The target was a DNA-binding transcriptional regulator of the Lrp family, from Pseudomonadota, and the sequence used may cover only one of its domains.

Target sequence: MEETGVIQGYTATLDRRQVGLGVLAFIRVKIDSHSEAEAEKFSHDVLKLSEVVACYSIAGDADFLLQVVAADLDSYADFAMAVVRRLPRIKEMQTTFVLKEIKAFKGFPLDVEQR

The binder was a helical minibinder of 75 residues, which started as: GEEAAEIIRRIIERFRKRMEEDEEEAEAIVEDLEEDGDDEDEEEAEEDLEDWRDLLRQLMKNFQKELRQLARALQ

Modelled complex:
């Protein structure tokens, strides 16, 4: 599996609240980009933000979906302002706070012939 | 509860103050360009300022809405 690239690594799953990350949010971002190079710069700069635990290029009205964690709402507000100031060409940005994690990500399912 | 609502109110006010500070800084940059820059530099800076203002207003509206929803869920 590792030799084929199916297994790309190993990690532990943590309880984010026990490690002091009380805020989970999703941010939809639309950028004012006219080229692939400008979109690549945004993506590259997002990789530098430790608060962003996942980032996806998405279909629809926004260009990117960021999954963000922070210690508390004050820290989240500081992060959101930092994004506005540092990431290039942001045209729109919309935060949605997670109220409750009904089913948290625990890895991809290994679908065996028994379902 | 009442404690969560007070925290959220404080965060909203802090966010508003920061937006006002950022706007004041941007206005000062435009004013400096009126004195020392040419007309093209000033026009470009004014357009950037308006884009910045629109983004901050949009962010503030979204942030307030989401925080109020969070406050209701905590009650």

The site on the target comprised a helical stretch from Leu73 to Arg85, a strand from Lys91 to Phe97, and a few nearby residues, including Ile90 and Leu99 in the flanking loops. Each candidate below was made by mutating the running best and was then compared with it. However plausible they seem, the structures and binding effects were all computed, and none was measured.

## Candidate 1: L55I and L67K

Two leucines in the binder's second helix were replaced, Leu55 by isoleucine and Leu67 by lysine. Neither had known partners, because the starting design could not be placed reliably on the target. The pair was predicted to be harmful. The candidate's placement was also uncertain, so no contact could explain the decline, and the starting design remained the running best.

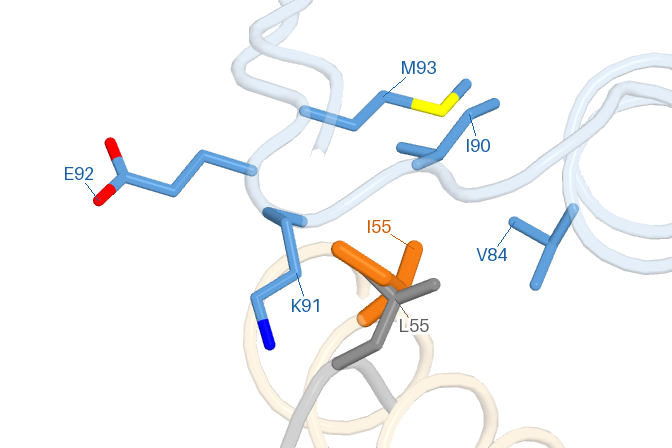
L55I near target Val84 and Ile90 to Met93, with the old side chain in gray, the new one in orange and target residues in blue. Only one of the repeated predictions is pictured each time, with dashes for its possible hydrogen bonds; the discussion ignores those that don't recur across predictions.

## Candidate 2: L55F

Binder Leu55, still without assignable contacts, was changed alone to the larger, aromatic phenylalanine. Predicted binding was essentially unchanged. Extra bulk here did not settle the binder into a definite position, and the mutation was left behind.

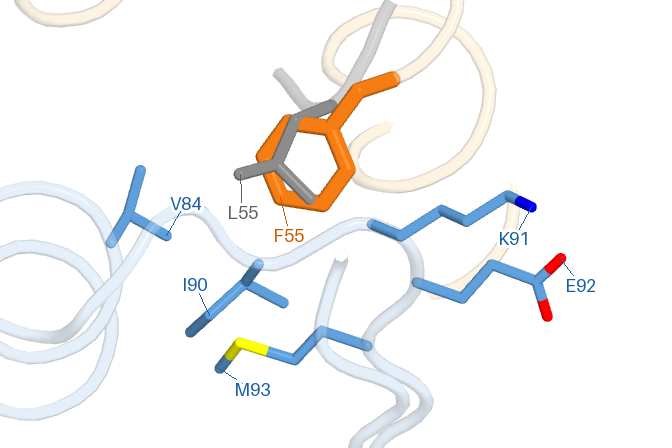
L55F with target Val84 and Ile90 to Met93.

## Candidate 3: L59F

The same substitution was made one helical turn along, at binder Leu59, whose partners were likewise unknown. This mutation was computed to be favorable, and the candidate became the running best.

The binder now had a credible position, with Phe59 resting against Ala80 and Val84 of the target helix and Met93 of the strand. The broad ring probably filled the nonpolar space between these two elements better than leucine could.

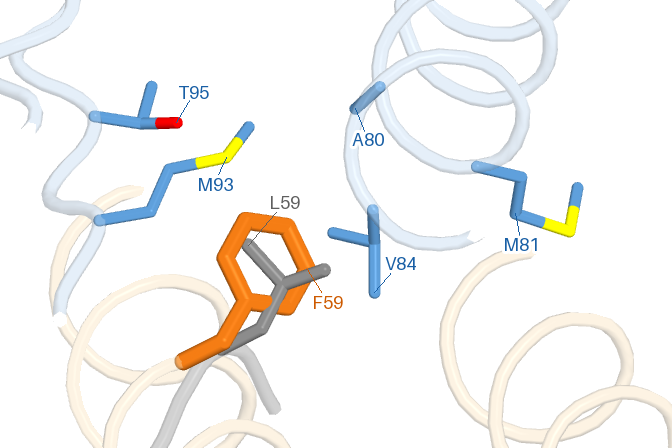
L59F among target Ala80, Met81, Val84, Met93 and Thr95.

## Candidate 4: D48Q

Binder Asp48, in the second helix, made no lasting contact with the target and was exchanged for neutral glutamine. The change was predicted to be harmless but brought no gain, and it was not kept. Gln48 found no partner either, which may be why the charge mattered little. Binder Phe59 lost contact with target Val84 at no evident cost.

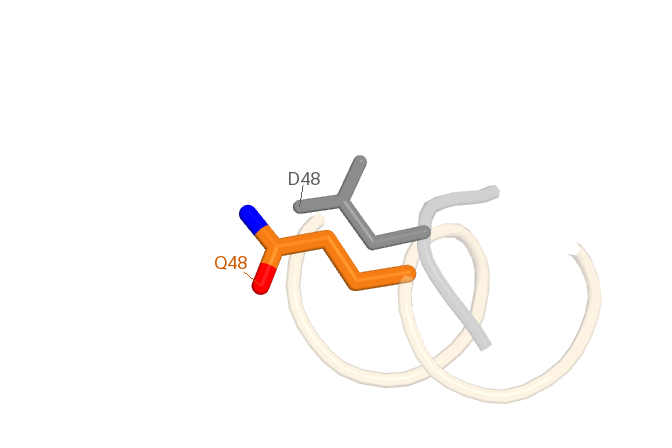
D48Q, with no target residue near enough to be drawn.

## Candidate 5: F59T

Threonine replaced binder Phe59, the ring lying against target Ala80, Val84 and Met93. Predicted binding was weaker, so phenylalanine stayed. Thr59 only grazed Val84 and Met93 and no longer reached Ala80, suggesting that a short side chain left this space underfilled.

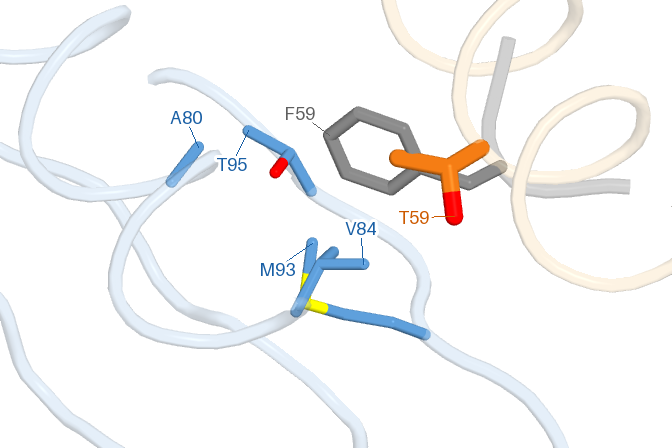
F59T beside target Ala80, Val84, Met93 and Thr95.

## Candidate 6: E47Q, E66Q and Q69L

Three positions in the second helix changed together. Binder Glu47 and Gln69 had no stable partners on the target, whereas Glu66 lay along target Thr95, Thr96 and Phe97 and hydrogen-bonded to the Phe97 backbone. The candidate was superior by the score, and all three mutations were carried forward.

Gln66 kept the same interactions, Gln47 and Leu69 made none across the interface, and binder Phe59 slipped away from target Val84. The contacts therefore did not explain the gain. A neutral amide may be easier to bury against a strand than a carboxylate, but no single mutation could be credited.

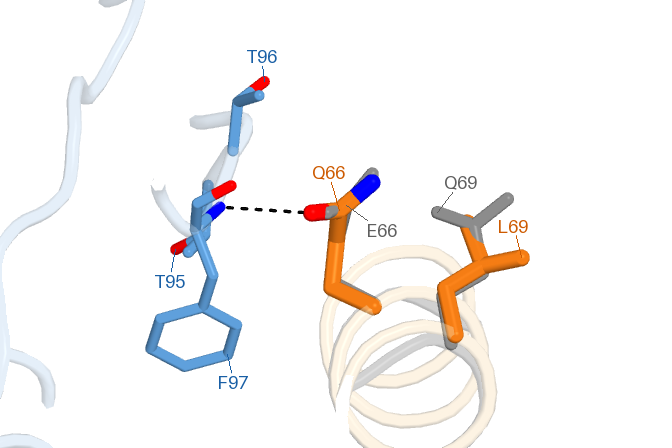
E66Q and Q69L with target Thr95, Thr96 and Phe97.

## Candidate 7: L55E

Binder Leu55, which now leaned on target Ile90 and Glu92, was mutated to glutamate. This was computed to be highly unfavorable and was discarded. The binder could no longer be placed with confidence. A likely cause was that the carboxylate removed nonpolar contact with Ile90 while bringing a negative charge close to that of Glu92.

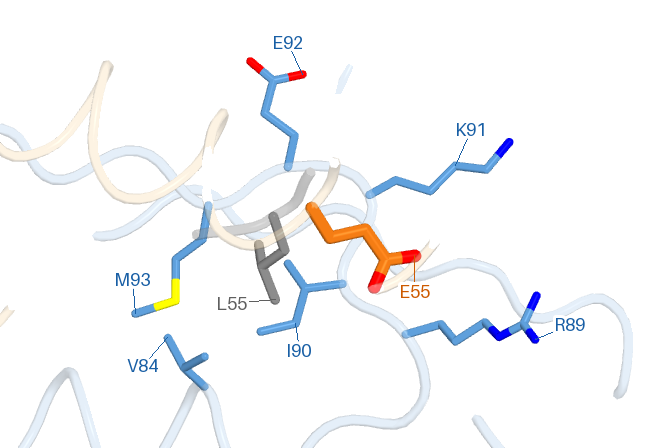
L55E near target Val84 and Arg89 to Met93.

## Candidate 8: F15I and D22F

In the binder's first helix, Phe15 became isoleucine and Asp22 became phenylalanine. Phe15 had covered target Ala80 and Met81, and Asp22 had touched target Arg85 and formed a salt bridge with it. The candidate was inferior by the score, and neither mutation was kept.

Ile15 touched target Ala77 and Met81, while Phe22 lay against Met81 and Arg85 without the salt bridge. Binder Leu55 and Leu56 gained contact with target Val84, but binder Met19 parted from target Arg85, and binder Leu70 from target Leu99. Losing the ring at 15, the charge pair at 22, or both may have outweighed the new packing.

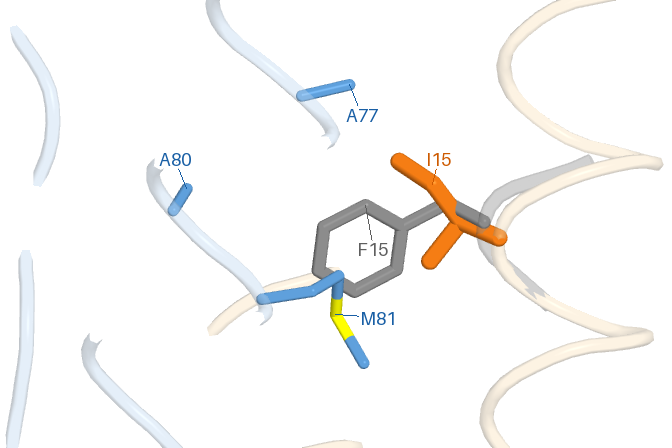
F15I with target Ala77, Ala80 and Met81.

## Candidate 9: L55G, Q58K and F59H

These mutations affected three neighbors facing the target strand. Binder Leu55 had touched target Ile90 and Glu92, Gln58 had hydrogen-bonded to the backbone of target Met93, and Phe59 had rested on target Ala80 and Met93. Predicted binding was far weaker, and the running best stood.

No reliable placement remained. Glycine offers no side chain for packing and tends to destabilize helices, lysine adds a charge, and histidine is more polar than phenylalanine. Any of these could have contributed.

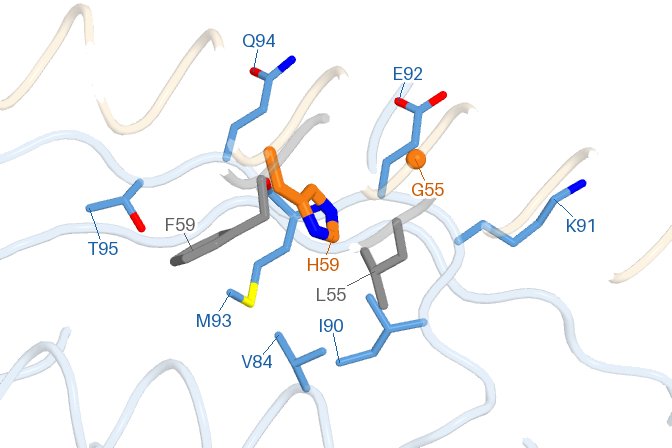
F59H and L55G with target Val84 and Ile90 to Thr95.

## Candidate 10: L67Q

Binder Leu67 sat against target Leu73 and Phe97 and was changed to glutamine, which is similar in size but polar. The mutation was predicted to be very harmful and was dropped. The binder again lost its defined position, probably because an amide gives up hydrogen bonds to water and gains none from two hydrophobic side chains.

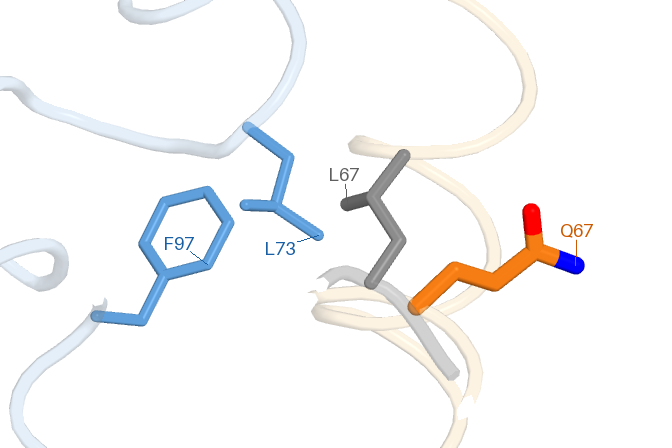
L67Q laid onto the earlier design's pose, next to target Leu73 and Phe97.

## Candidate 11: F59Y and L70Y

Tyrosine replaced both binder Phe59, which touched target Ala80 and Met93, and binder Leu70, which touched target Leu73, Phe97 and Leu99. Predicted binding was stronger, and both tyrosines entered the running best.

Tyr59 kept its predecessor's partners, extended to target Gln94 and Thr95, and hydrogen-bonded to Thr95. Tyr70 covered the same residues as the leucine had. The new hydrogen bond was a plausible source of the gain, although this candidate alone could not separate the two mutations.

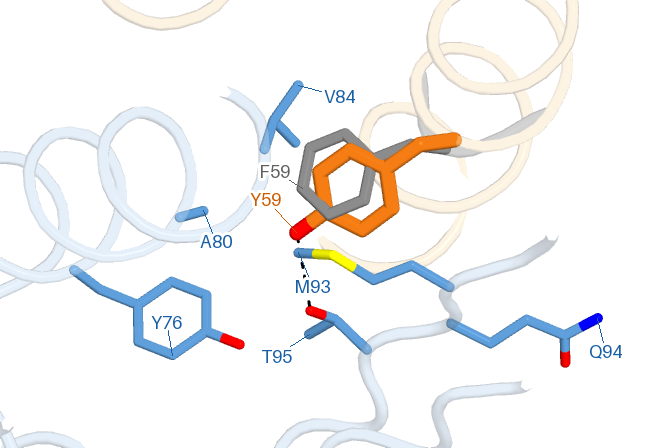
F59Y among target Tyr76, Ala80, Val84, Met93, Gln94 and Thr95.

## Candidate 12: R18Y

Binder Arg18, in the first helix, lay on target Met81 with its positive charge close to that of target Arg85. Its replacement by tyrosine was predicted to be helpful and was carried forward.

Tyr18 fitted against target Asp78, Met81 and Arg85 and hydrogen-bonded to Asp78. It probably helped both by relieving repulsion and by adding a ring with a useful polar tip. Its surroundings also adjusted. Binder Arg14 traded a hydrogen bond to the backbone of target Asp74 for packing against that residue. Binder Asp22 and Leu56 reached target Met81 and Val84, respectively, while binder Met19 withdrew from Met81 and Arg85.

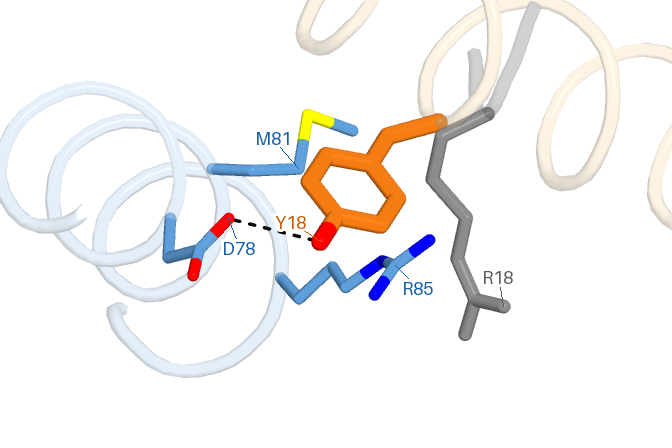
R18Y beside target Asp78, Met81 and Arg85.

## Candidate 13: I8V

Binder Ile8, a first-helix residue with no persistent target contact, was shortened to valine. The change was computed to be favorable, giving a new running best. Val8 did not engage the target either, and binder Asp22 stopped packing against target Met81 and Arg85. The contacts offered no clear reason for the improvement.

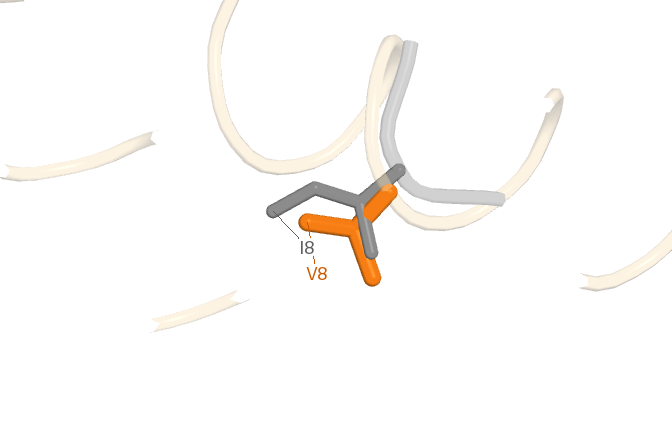
I8V, with no target residue within drawing range.

## Candidate 14: Y59F

Binder Tyr59 touched target Ala80, Met93, Gln94 and Thr95 and hydrogen-bonded to Thr95. Returning it to phenylalanine removed only the hydroxyl group. By the score, this candidate was far inferior, and tyrosine was retained.

Phe59 held only Ala80 and Met93. Binder Gln58 gained contact with target Glu92, but binder Tyr18 lost its hold on target Asp78, and binder Arg14 no longer packed against target Asp74. Because Tyr70 stayed in place, this reversal isolated the value of the hydroxyl at 59, whose bond to the strand may have helped to align the first helix as well.

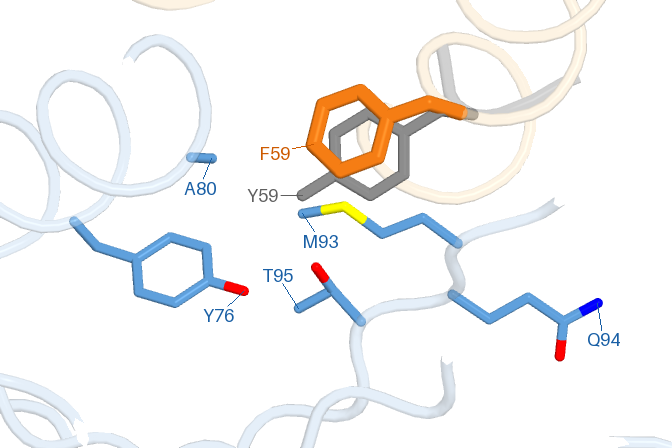
Y59F with target Tyr76, Ala80, Met93, Gln94 and Thr95.

## Candidate 15: L67F

Binder Leu67, in contact with target Leu73 and Phe97, was enlarged to phenylalanine. Predicted binding became much weaker, so leucine remained.

The ring touched the same two residues, and binder Asp22 regained packing against target Arg85. However, binder Phe63 lost target Ala77, and binder Gln66 lost its hydrogen bond to the Phe97 backbone. The larger group probably wedged its neighbors away. Together with L67Q, this suggested that both size and hydrophobicity mattered here.

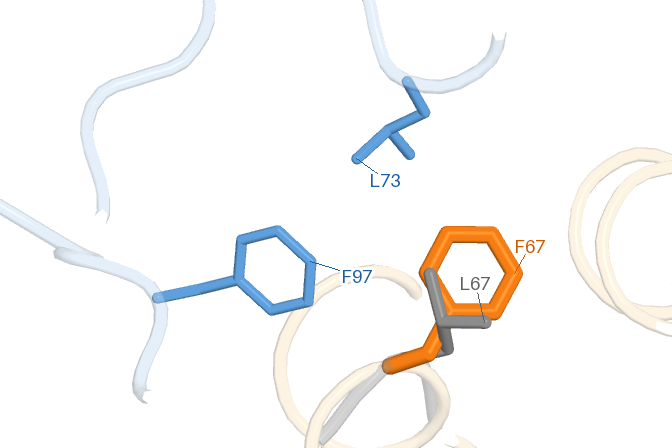
L67F against target Leu73 and Phe97.

## Candidate 16: D51N and L56T

In the second helix, binder Asp51 had no steady partner on the target, and Leu56 touched target Val84. They became asparagine and threonine, respectively. The pair was computed to be strongly unfavorable and was not kept.

Asn51 stayed out of contact, while Thr56 hydrogen-bonded to target Arg85 instead of touching Val84. Binder Arg14 and Tyr18 picked up packing with target Asp78 and Ala82, respectively, and binder Asp22 formed a salt bridge with target Arg86. Meanwhile, binder Phe15, Tyr18 and Phe63 lost their respective contacts with target Ala80, Arg85 and Ala77. The new polar bonds apparently did not repay the lost packing, though neither mutation was tested alone.

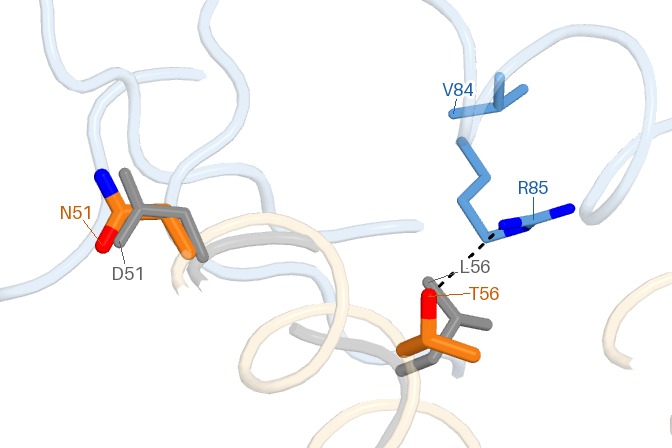
L56T and D51N with target Val84 and Arg85.

## The best design

Candidate 13 was the best overall, with a confidently modelled interface and far stronger predicted binding than the start. Relative to the starting sequence, it carried I8V, R18Y, E47Q, L59Y, E66Q, Q69L and L70Y.

Final sequence: GEEAAEIVRRIIERFRKYMEEDEEEAEAIVEDLEEDGDDEDEEEAEQDLEDWRDLLRQYMKNFQKQLRLYARALQ

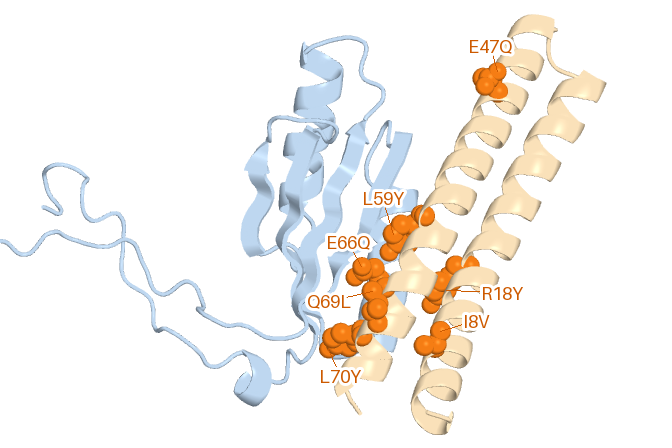
The whole final complex, with the target in pale blue, the binder in pale orange and the side chains that differ from the start as orange spheres.

## What the predictions favored

The predictions favored an aromatic anchor at binder position 59, between the target's helix and strand. Tyrosine served best, covering target Ala80 and Met93 while hydrogen-bonding to Thr95. Along the same binder helix, the amides of Gln58, Asn62 and Gln66 bonded to the target backbone at Met93, Thr95 and Phe97, although their individual worth was not isolated.

Nonpolar packing flanked this anchor. Leucine suited binder position 55, beside target Ile90, and position 67, against target Leu73 and Phe97. Binder Leu56, Phe63 and Tyr70 extended that surface. On the first helix, the favored arrangement had Phe15 and Tyr18 over target Met81, bordered by complementary charges: binder Arg10 and Arg14 toward the target's acidic Asp74 and Asp78 patch, and binder Glu21 and Asp22 toward target Arg85.

The predictions argued against shrinking binder residue 59 or removing its hydroxyl, placing an acid at 55, putting a polar or bulkier side chain at 67, and keeping a positive charge at 18. With less certainty, because the mutations came in pairs, they also discouraged giving up the ring at 15, the acid at 22 or the leucine at 56.